A nanobody against a homeodomain

A histidine flanked by methionines is the most distinctive residue of this site: a polar ring on a helix, surrounded by flexible, greasy side chains. The target is a homeobox domain-containing protein from Bilateria, and the binder is a nanobody. All the structures and binding outcomes that follow come from computation, and none has been measured.

Target sequence: MQSTRVRTVLNEKQLMTLKACYAANARPDAMMKEHLVEMTGLSPRVIRVWFQNKRCKDKKRQIAMKHLQQKAETV

Starting nanobody: QVQLQESGGGVVGPGGSLRLACAFSGRTDGILMAAWFRQTPGEERDFVAAIFYRVGRISYGDFVEGRFTITRDNAKNTVNLQMNFLKPEDTADYYCAAVSRDRPSSSSFYWGQGTQVTVSS

A model of the two together, with the target as the first chain:
């Protein structure tokens, strides 16, 4: 049995570039997405999915922080 | 193919200012992005600021909160980071970075060697 499934793995350089863009805008427009393809060599689909997943993670973190803040509040 | 050299780091009191510079040399005509990152010992590098050359846009990390300004000087082949209202939390090694096109379908990411910023209370 020789089958090995390989997932797309971002190297540090690609990740740092995507993080820099995300900090400016979590929903990059078409011009910025094309720039990201040029800078990272990643496909448009991989970039789109990365941004979707990052937004989802940040939303979950935001919700969790609100719950901790509500528990820590005193009246 | 692109070399980056940071300068301008040092020690300053809280509320102080510093101006970092990143000088590019070598093959500089293909630069697509210039950026600053920072790192404290044992931590991953945090994004500080970037200029995206083809789209003309600037980005800042959340912690910057309007205190830093990134600018590009094409004549000197530099990118500068003006840092104001510095806090002890800004203490870190600051690294310049660039993405540069090597060939029509290929680009590479370059780091400088870092410059230390220390904000002592």
């Amino acid at each position: 049995m020789q089958s090995t499934r390989v997932r797309t793995v971002l190297n540090e350089k690609q990740l740092m570039t995507l993080k820099a863009c995300y900090a400016a805008n979590a929903r990059p427009d078409a011009m910025m997405k094309e720039h990201l393809v040029e800078m990272t060599g990643l496909s448009p689909r991989v970039i789109r999915v990365w941004f979707q997943n990052k937004r989802c993670k940040d939303k979950k973190r935001q919700i969790a922080m609100k719950h901790l803040q509500q528990k820590a509040e005193t009246v | 193919q692109v070399q980056l050299q940071e300068s301008g780091g040092g020690v300053v009191g809280p509320g102080g200012s510093l101006r970092l510079a990143c000088a590019f040399s070598g093959r500089t005509d293909g630069i697509l992005m210039a950026a600053w990152f920072r790192q404290t010992p044992g931590e991953e590098r945090d994004f500080v600021a970037a200029i995206f050359y083809r789209v003309g846009r600037i980005s800042y990390g959340d912690f910057v909160e309007g205190r830093f300004t990134i600018t590009r000087d094409n004549a000197k082949n530099t990118v500068n980071l003006q840092m104001n209202f510095l806090k002890p939390e800004d203490t870190a090694d600051y690294y310049c970075a660039a993405v540069s096109r090597d060939r029509p379908s290929s680009s590479s990411f370059y780091w400088g060697q870092g410059t230390q910023v220390t904000v002592s209370s």

Residues are numbered sequentially along each chain, not by an antibody scheme. The histidine is the target's His35, and its neighbours include Met31, Met32, Glu38 and Met39. Every mutation is in the nanobody, and each mutant is compared with the baseline, the best design so far.

We begin with asparagine in place of Arg57 and tryptophan in place of Val99. Arg57, in the CDR2 loop, forms a salt bridge with the target's Asp29, while Val99, in CDR3, rests against its Met39. The mutant is predicted to be strongly affinity-reducing. No reliable bound structure emerges. Tryptophan may be too bulky for the valine's space, but the two mutations cannot be judged separately.

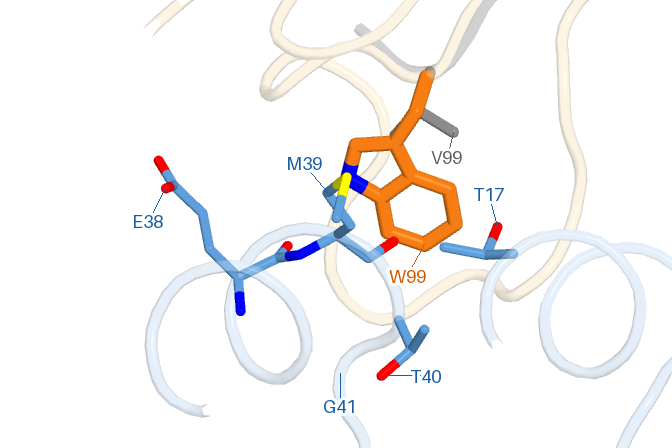
Tryptophan in place of Val99, overlaid on the earlier pose near Thr17, Glu38 and Met39, with the old side chain gray, the new one orange and target residues blue. Dashes in these pictures mark polar contacts in a single prediction; the description keeps to bonds found in a majority of the models.

Next come tyrosine in place of Leu32 and proline in place of Phe52. Leu32, in CDR1, lies against the target's His35, Glu38 and Met39, and its backbone hydrogen-bonds to His35. Phe52, in CDR2, sits among the target's Ala20, Cys21, Met32, His35 and Met39. Once these mutations are made, the predicted interaction is severely undermined. The nanobody cannot be placed with confidence. Proline both removes a ring and constrains the backbone, either of which could contribute.

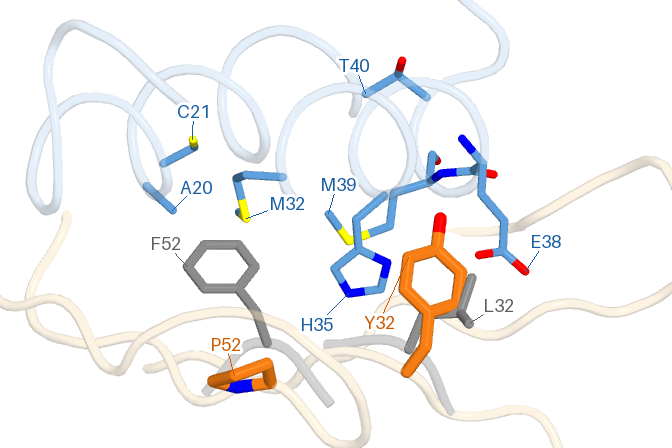
Proline in place of Phe52 and tyrosine in place of Leu32, overlaid on the earlier pose near Cys21, Met32, His35 and Met39.

Now consider isoleucine in place of Phe52 alone, in that same largely hydrophobic hollow. Predicted target engagement is greatly reduced, and again there is no dependable pose. Hydrophobicity by itself is apparently not enough: a short, branched side chain probably cannot span the space as a flat ring does.

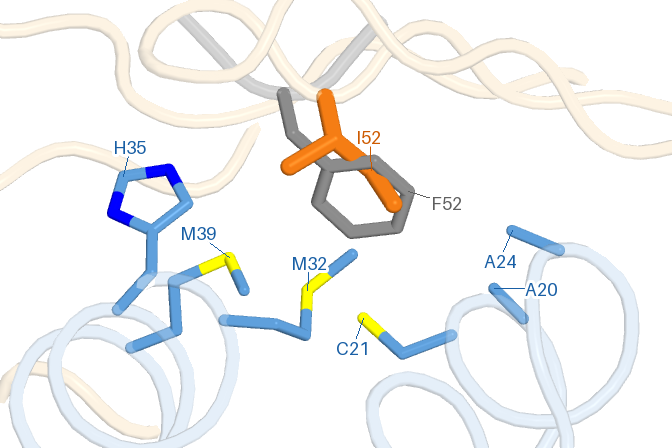
Isoleucine in place of Phe52, with the target's Ala20, Cys21, Met32, His35 and Met39.

The following mutant has histidine in place of Phe52 and serine in place of Tyr53, which only grazes the target's His35. Introduced into the baseline, the pair produces a large predicted loss in binding. The bound arrangement is uncertain. Histidine is smaller and more polar than phenylalanine and may suit the methionines poorly, though the serine could share responsibility.

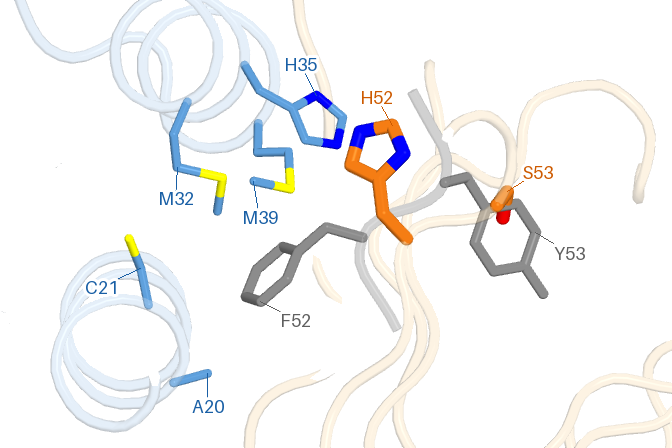
Histidine in place of Phe52 and serine in place of Tyr53, overlaid on the earlier pose near Met32, His35 and Met39.

We return to tyrosine in place of Leu32, now by itself, beside the target's His35, Glu38 and Met39. The prediction classes it as affinity-reducing. Tyrosine keeps the leucine's contacts, but elsewhere the nanobody's Ser59 loses a hydrogen bond to the backbone of Ala24, and its Arg101 loses a salt bridge with Glu38. The larger side chain may nudge the whole binder out of register.

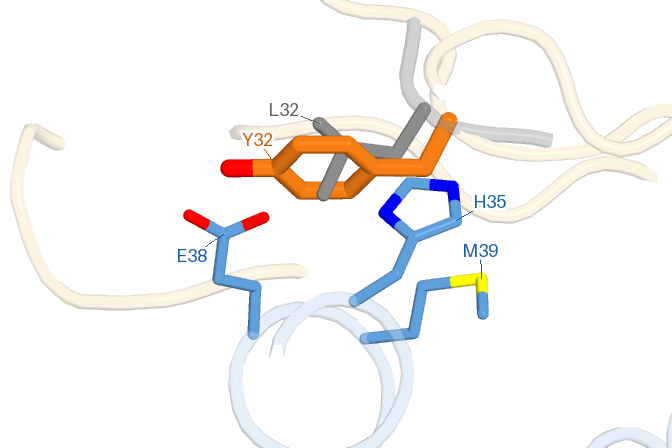
Tyrosine in place of Leu32, with the target's His35, Glu38 and Met39.

Another mutant puts lysine in place of Arg57, the partner of the target's Asp29, and tyrosine in place of Val99, next to its Met39. With these made, the modelled interaction is badly weakened. No convincing complex forms, although the positive charge is retained. Both mutants with a ring at position 99 have fared poorly, which suggests crowding, but both also alter position 57.

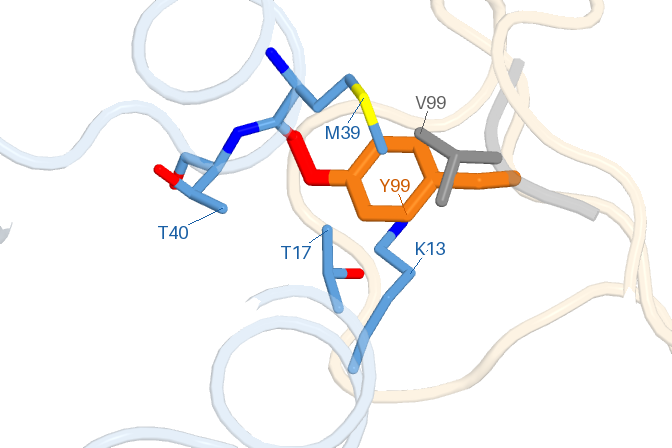
Tyrosine in place of Val99, with the target's Lys13, Thr17, Met39 and Thr40.

Take threonine in place of Ser59. This CDR2 serine touches the target's Ala24 and hydrogen-bonds to the backbones of Ala20 and Ala24. Computed engagement falls far below the baseline. Threonine still touches Ala24 and bonds to Ala20, but the hydrogen bond to Ala24 is gone. So close to a helix, an added methyl group may keep the hydroxyl from its best orientation.

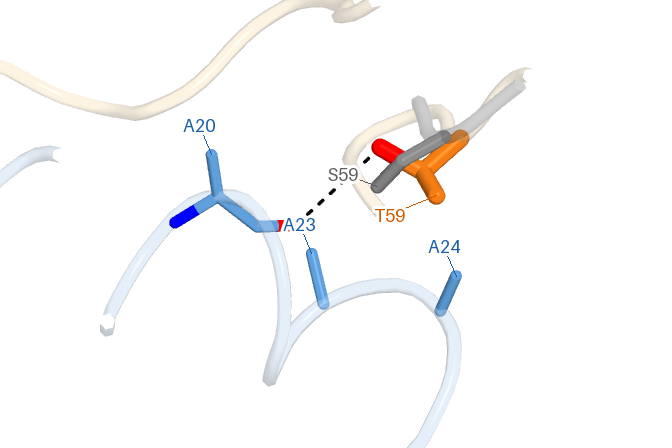
Threonine in place of Ser59, with the target's Ala20, Ala23 and Ala24.

Now we have isoleucine in place of Leu32, against the target's His35, Glu38 and Met39, and histidine in place of Arg57, opposite its Asp29. Together they produce a large loss in predicted binding. Without a trustworthy pose, there are no new contacts to explain it. Isoleucine branches nearer the backbone than leucine and may fit differently, but its effect is not isolated.

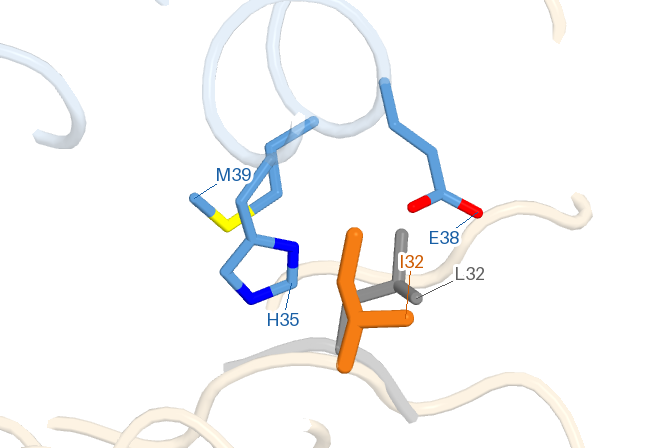
Isoleucine in place of Leu32, overlaid on the earlier pose near His35, Glu38 and Met39.

The next pair is isoleucine in place of Arg57, again opposite the target's Asp29, and threonine in place of Ser107, a CDR3 residue that hydrogen-bonds to the backbones of its Glu38 and Met39. This mutant is predicted to be affinity-enhancing and becomes the baseline. Ile57 trades the salt bridge for contact with the target's Met32. Thr107 keeps the bond to Met39, drops that to Glu38 and bonds to Lys13, while the nanobody's Met33 leaves Met39. Either mutation may supply the gain, but the Asp29 salt bridge appears dispensable.

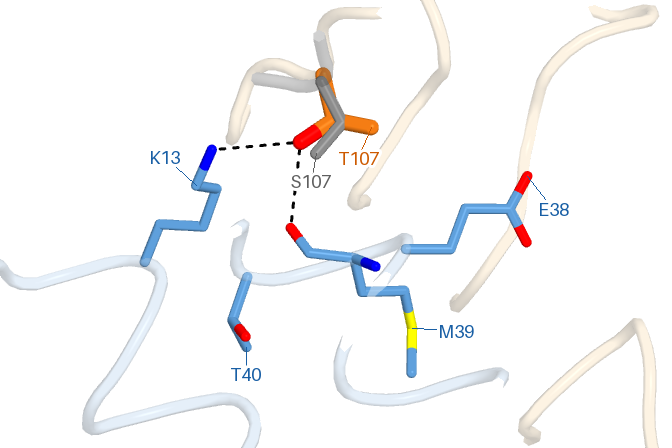
Threonine in place of Ser107, with the target's Lys13, Glu38, Met39 and Thr40.

On this baseline we try proline in place of Arg54 and serine in place of Thr107. Arg54, in CDR2, leans on the target's His35 and pairs with its Glu38, while Thr107 bonds to its Lys13 and Met39. Once both are made, the predicted interaction is undermined. Proline still meets His35 but cannot form the salt bridge. Ser107 shifts to the target's Asn11 and the backbones of Glu12 and Lys13, and the nanobody's Trp111 loses hold of Glu12. The missing charge and the rearranged CDR3 are both plausible causes.

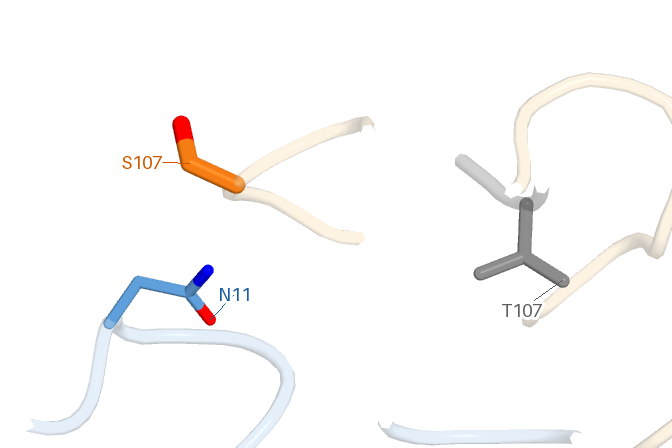
Serine in place of Thr107 near the target's Asn11, with the old binder overlaid on the new pose.

Consider lysine in place of Arg54, beside the target's His35 and Glu38, together with leucine in place of Ile58, which just brushes its Ala24. Predicted engagement improves, and both mutations are carried forward. Lysine preserves the His35 contact and the salt bridge, and leucine is as peripheral as isoleucine was. The contacts therefore do not explain the gain.

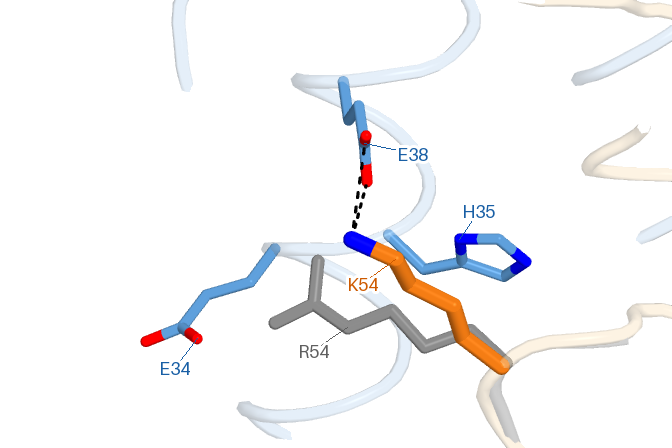
Lysine in place of Arg54, with the target's Glu34, His35 and Glu38.

Next is tyrosine in place of Ser105, a CDR3 residue with no lasting contact with the target. Introduced into the baseline, it produces a predicted gain in binding and is kept. The tyrosine makes no stable contact either, but its neighbours change. The nanobody's Val99 and the backbone of Ser106 now engage the target's Lys13, and Met33 regains Met39, while Thr107 gives up bonds to Lys13 and Val55 leaves His35. The effect is probably indirect, through the shape of the loop.

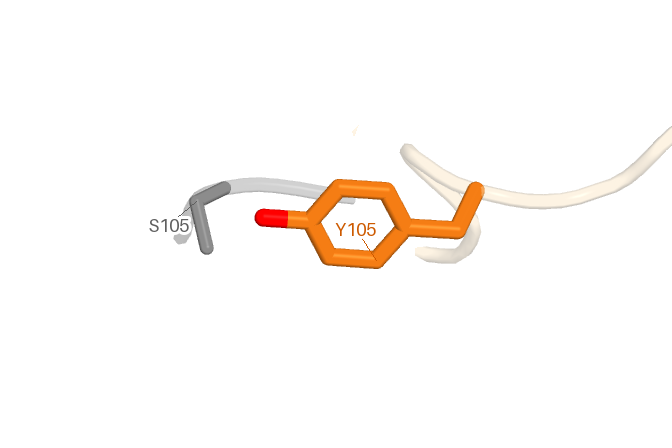
Tyrosine in place of Ser105, with the old binder overlaid on the new pose and no target residue near enough to draw.

We move to tyrosine in place of Val55, which lies on the target's Met31 and Met32, and asparagine in place of Arg101, which pairs with its Glu38. The mutant is classed as affinity-reducing in the prediction. Tyr55 keeps the methionines and adds His35, but Asn101 hardly reaches Glu38, and the nanobody's Lys54 loses its salt bridge there too. Leaving that glutamate without these partners may outweigh the added contact.

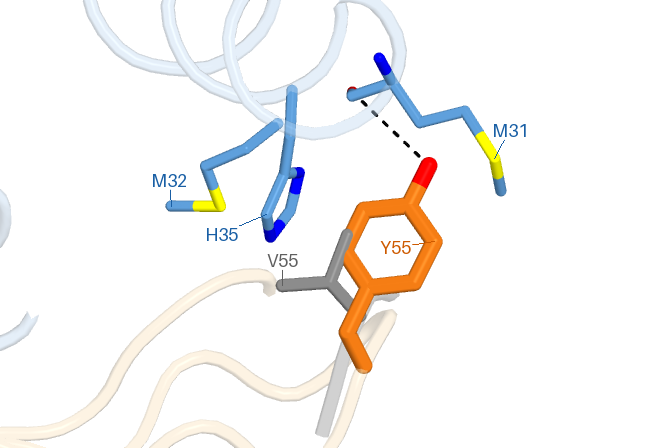
Tyrosine in place of Val55, with the target's Met31, Met32 and His35.

Now take leucine in place of Phe52, in the hollow by the target's Cys21 and Met32, and tryptophan in place of Arg101, at its Glu38. With both made, the modelled interaction is weakened. Leucine retains Cys21 and Met32 but no longer reaches Ala20, His35 or Met39. Tryptophan lies against Glu38 without offering a charge, and CDR3 rearranges its hold on Lys13. An underfilled hollow and a lost salt bridge may both contribute.

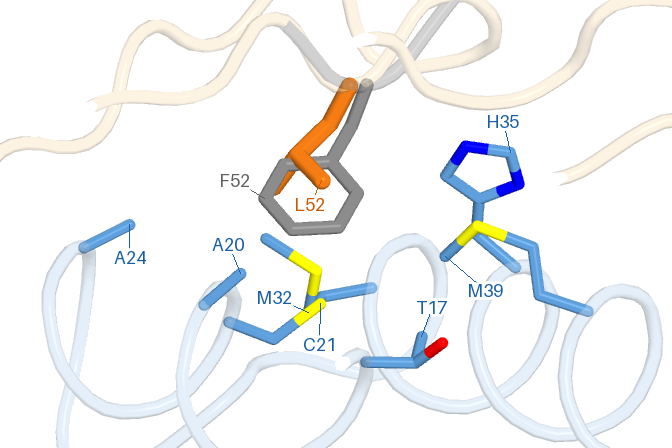
Leucine in place of Phe52, with the target's Ala20, Cys21, Met32, His35 and Met39.

The same sites then receive tyrosine in place of Phe52 and lysine in place of Arg101. Predicted engagement is reduced relative to the baseline. Tyrosine keeps the phenylalanine's contacts and adds hydrogen bonds to the backbones of the target's Thr17 and Cys21, but lysine scarcely meets Glu38. Its shorter reach may be responsible, although burying the tyrosine hydroxyl could also carry a cost.

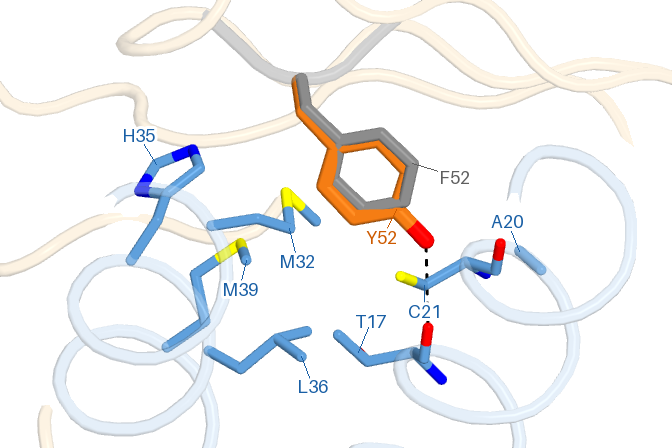
Tyrosine in place of Phe52, with the target's Thr17, Cys21, Met32, His35 and Met39.

Consider asparagine in place of Tyr53, which skims the target's His35, and aspartate in place of Tyr105, which has no regular partner on the target. Introduced into the baseline, they produce a predicted loss in binding. Neither position gains a real contact. Elsewhere, the nanobody's Ile57 picks up the target's Met32 and its Met33 loses Thr17. These small shifts explain little, and the tyrosines may instead help shape their loops.

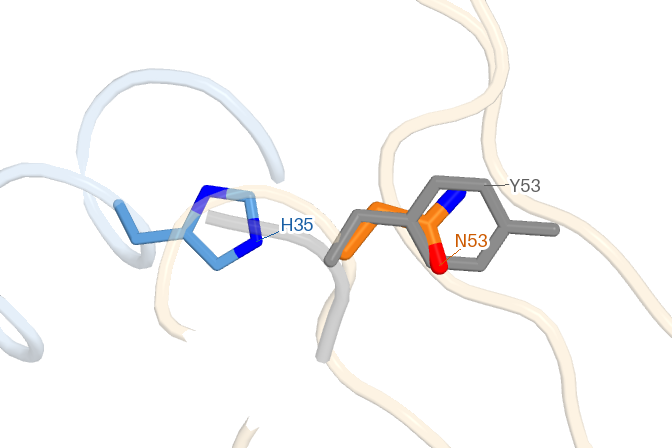
Asparagine in place of Tyr53, with the target's His35.

The best design is thus the baseline carrying lysine in place of Arg54, isoleucine in place of Arg57, leucine in place of Ile58, tyrosine in place of Ser105 and threonine in place of Ser107. It is predicted to bind far better than the start, with a confidently modelled interface.

Final nanobody: QVQLQESGGGVVGPGGSLRLACAFSGRTDGILMAAWFRQTPGEERDFVAAIFYKVGILSYGDFVEGRFTITRDNAKNTVNLQMNFLKPEDTADYYCAAVSRDRPYSTSFYWGQGTQVTVSS

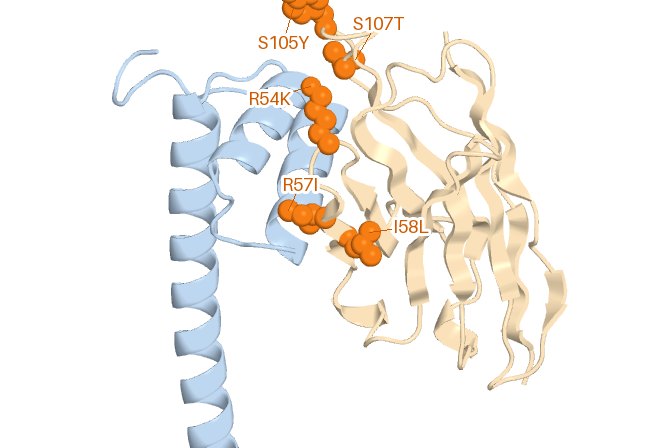
The whole final complex, with the target pale blue, the nanobody pale orange and the side chains that differ from the start as orange spheres.

What does this target want? The predictions favor a hydrophobic centre, with the binder's Phe52 filling the hollow between the target's Ala20, Cys21, Met32, His35 and Met39. Around it, the binder's Leu32, Met33, Val55 and Val99 cover His35 and the methionines, while Phe37, Phe47 and Phe109 cover Met16 and Ala20. At the rim, they favor a small serine at binder position 59 to bond to the helix backbone, and Lys54 and Arg101 to pair with the target's Glu38. In the final model, CDR3 holds the target's Asn11 to Lys13 through Arg103, Ser106 and Thr107, largely by hydrogen bonds, with Tyr105 apparently helping indirectly. Position 57 needs no charge.

The predictions argue against isoleucine at 52, tyrosine at 32 and threonine at 59, each tested alone. On the less certain evidence of paired mutations, they also discourage other replacements of Phe52, large rings at 99, and changes that cost Glu38 its salt bridges.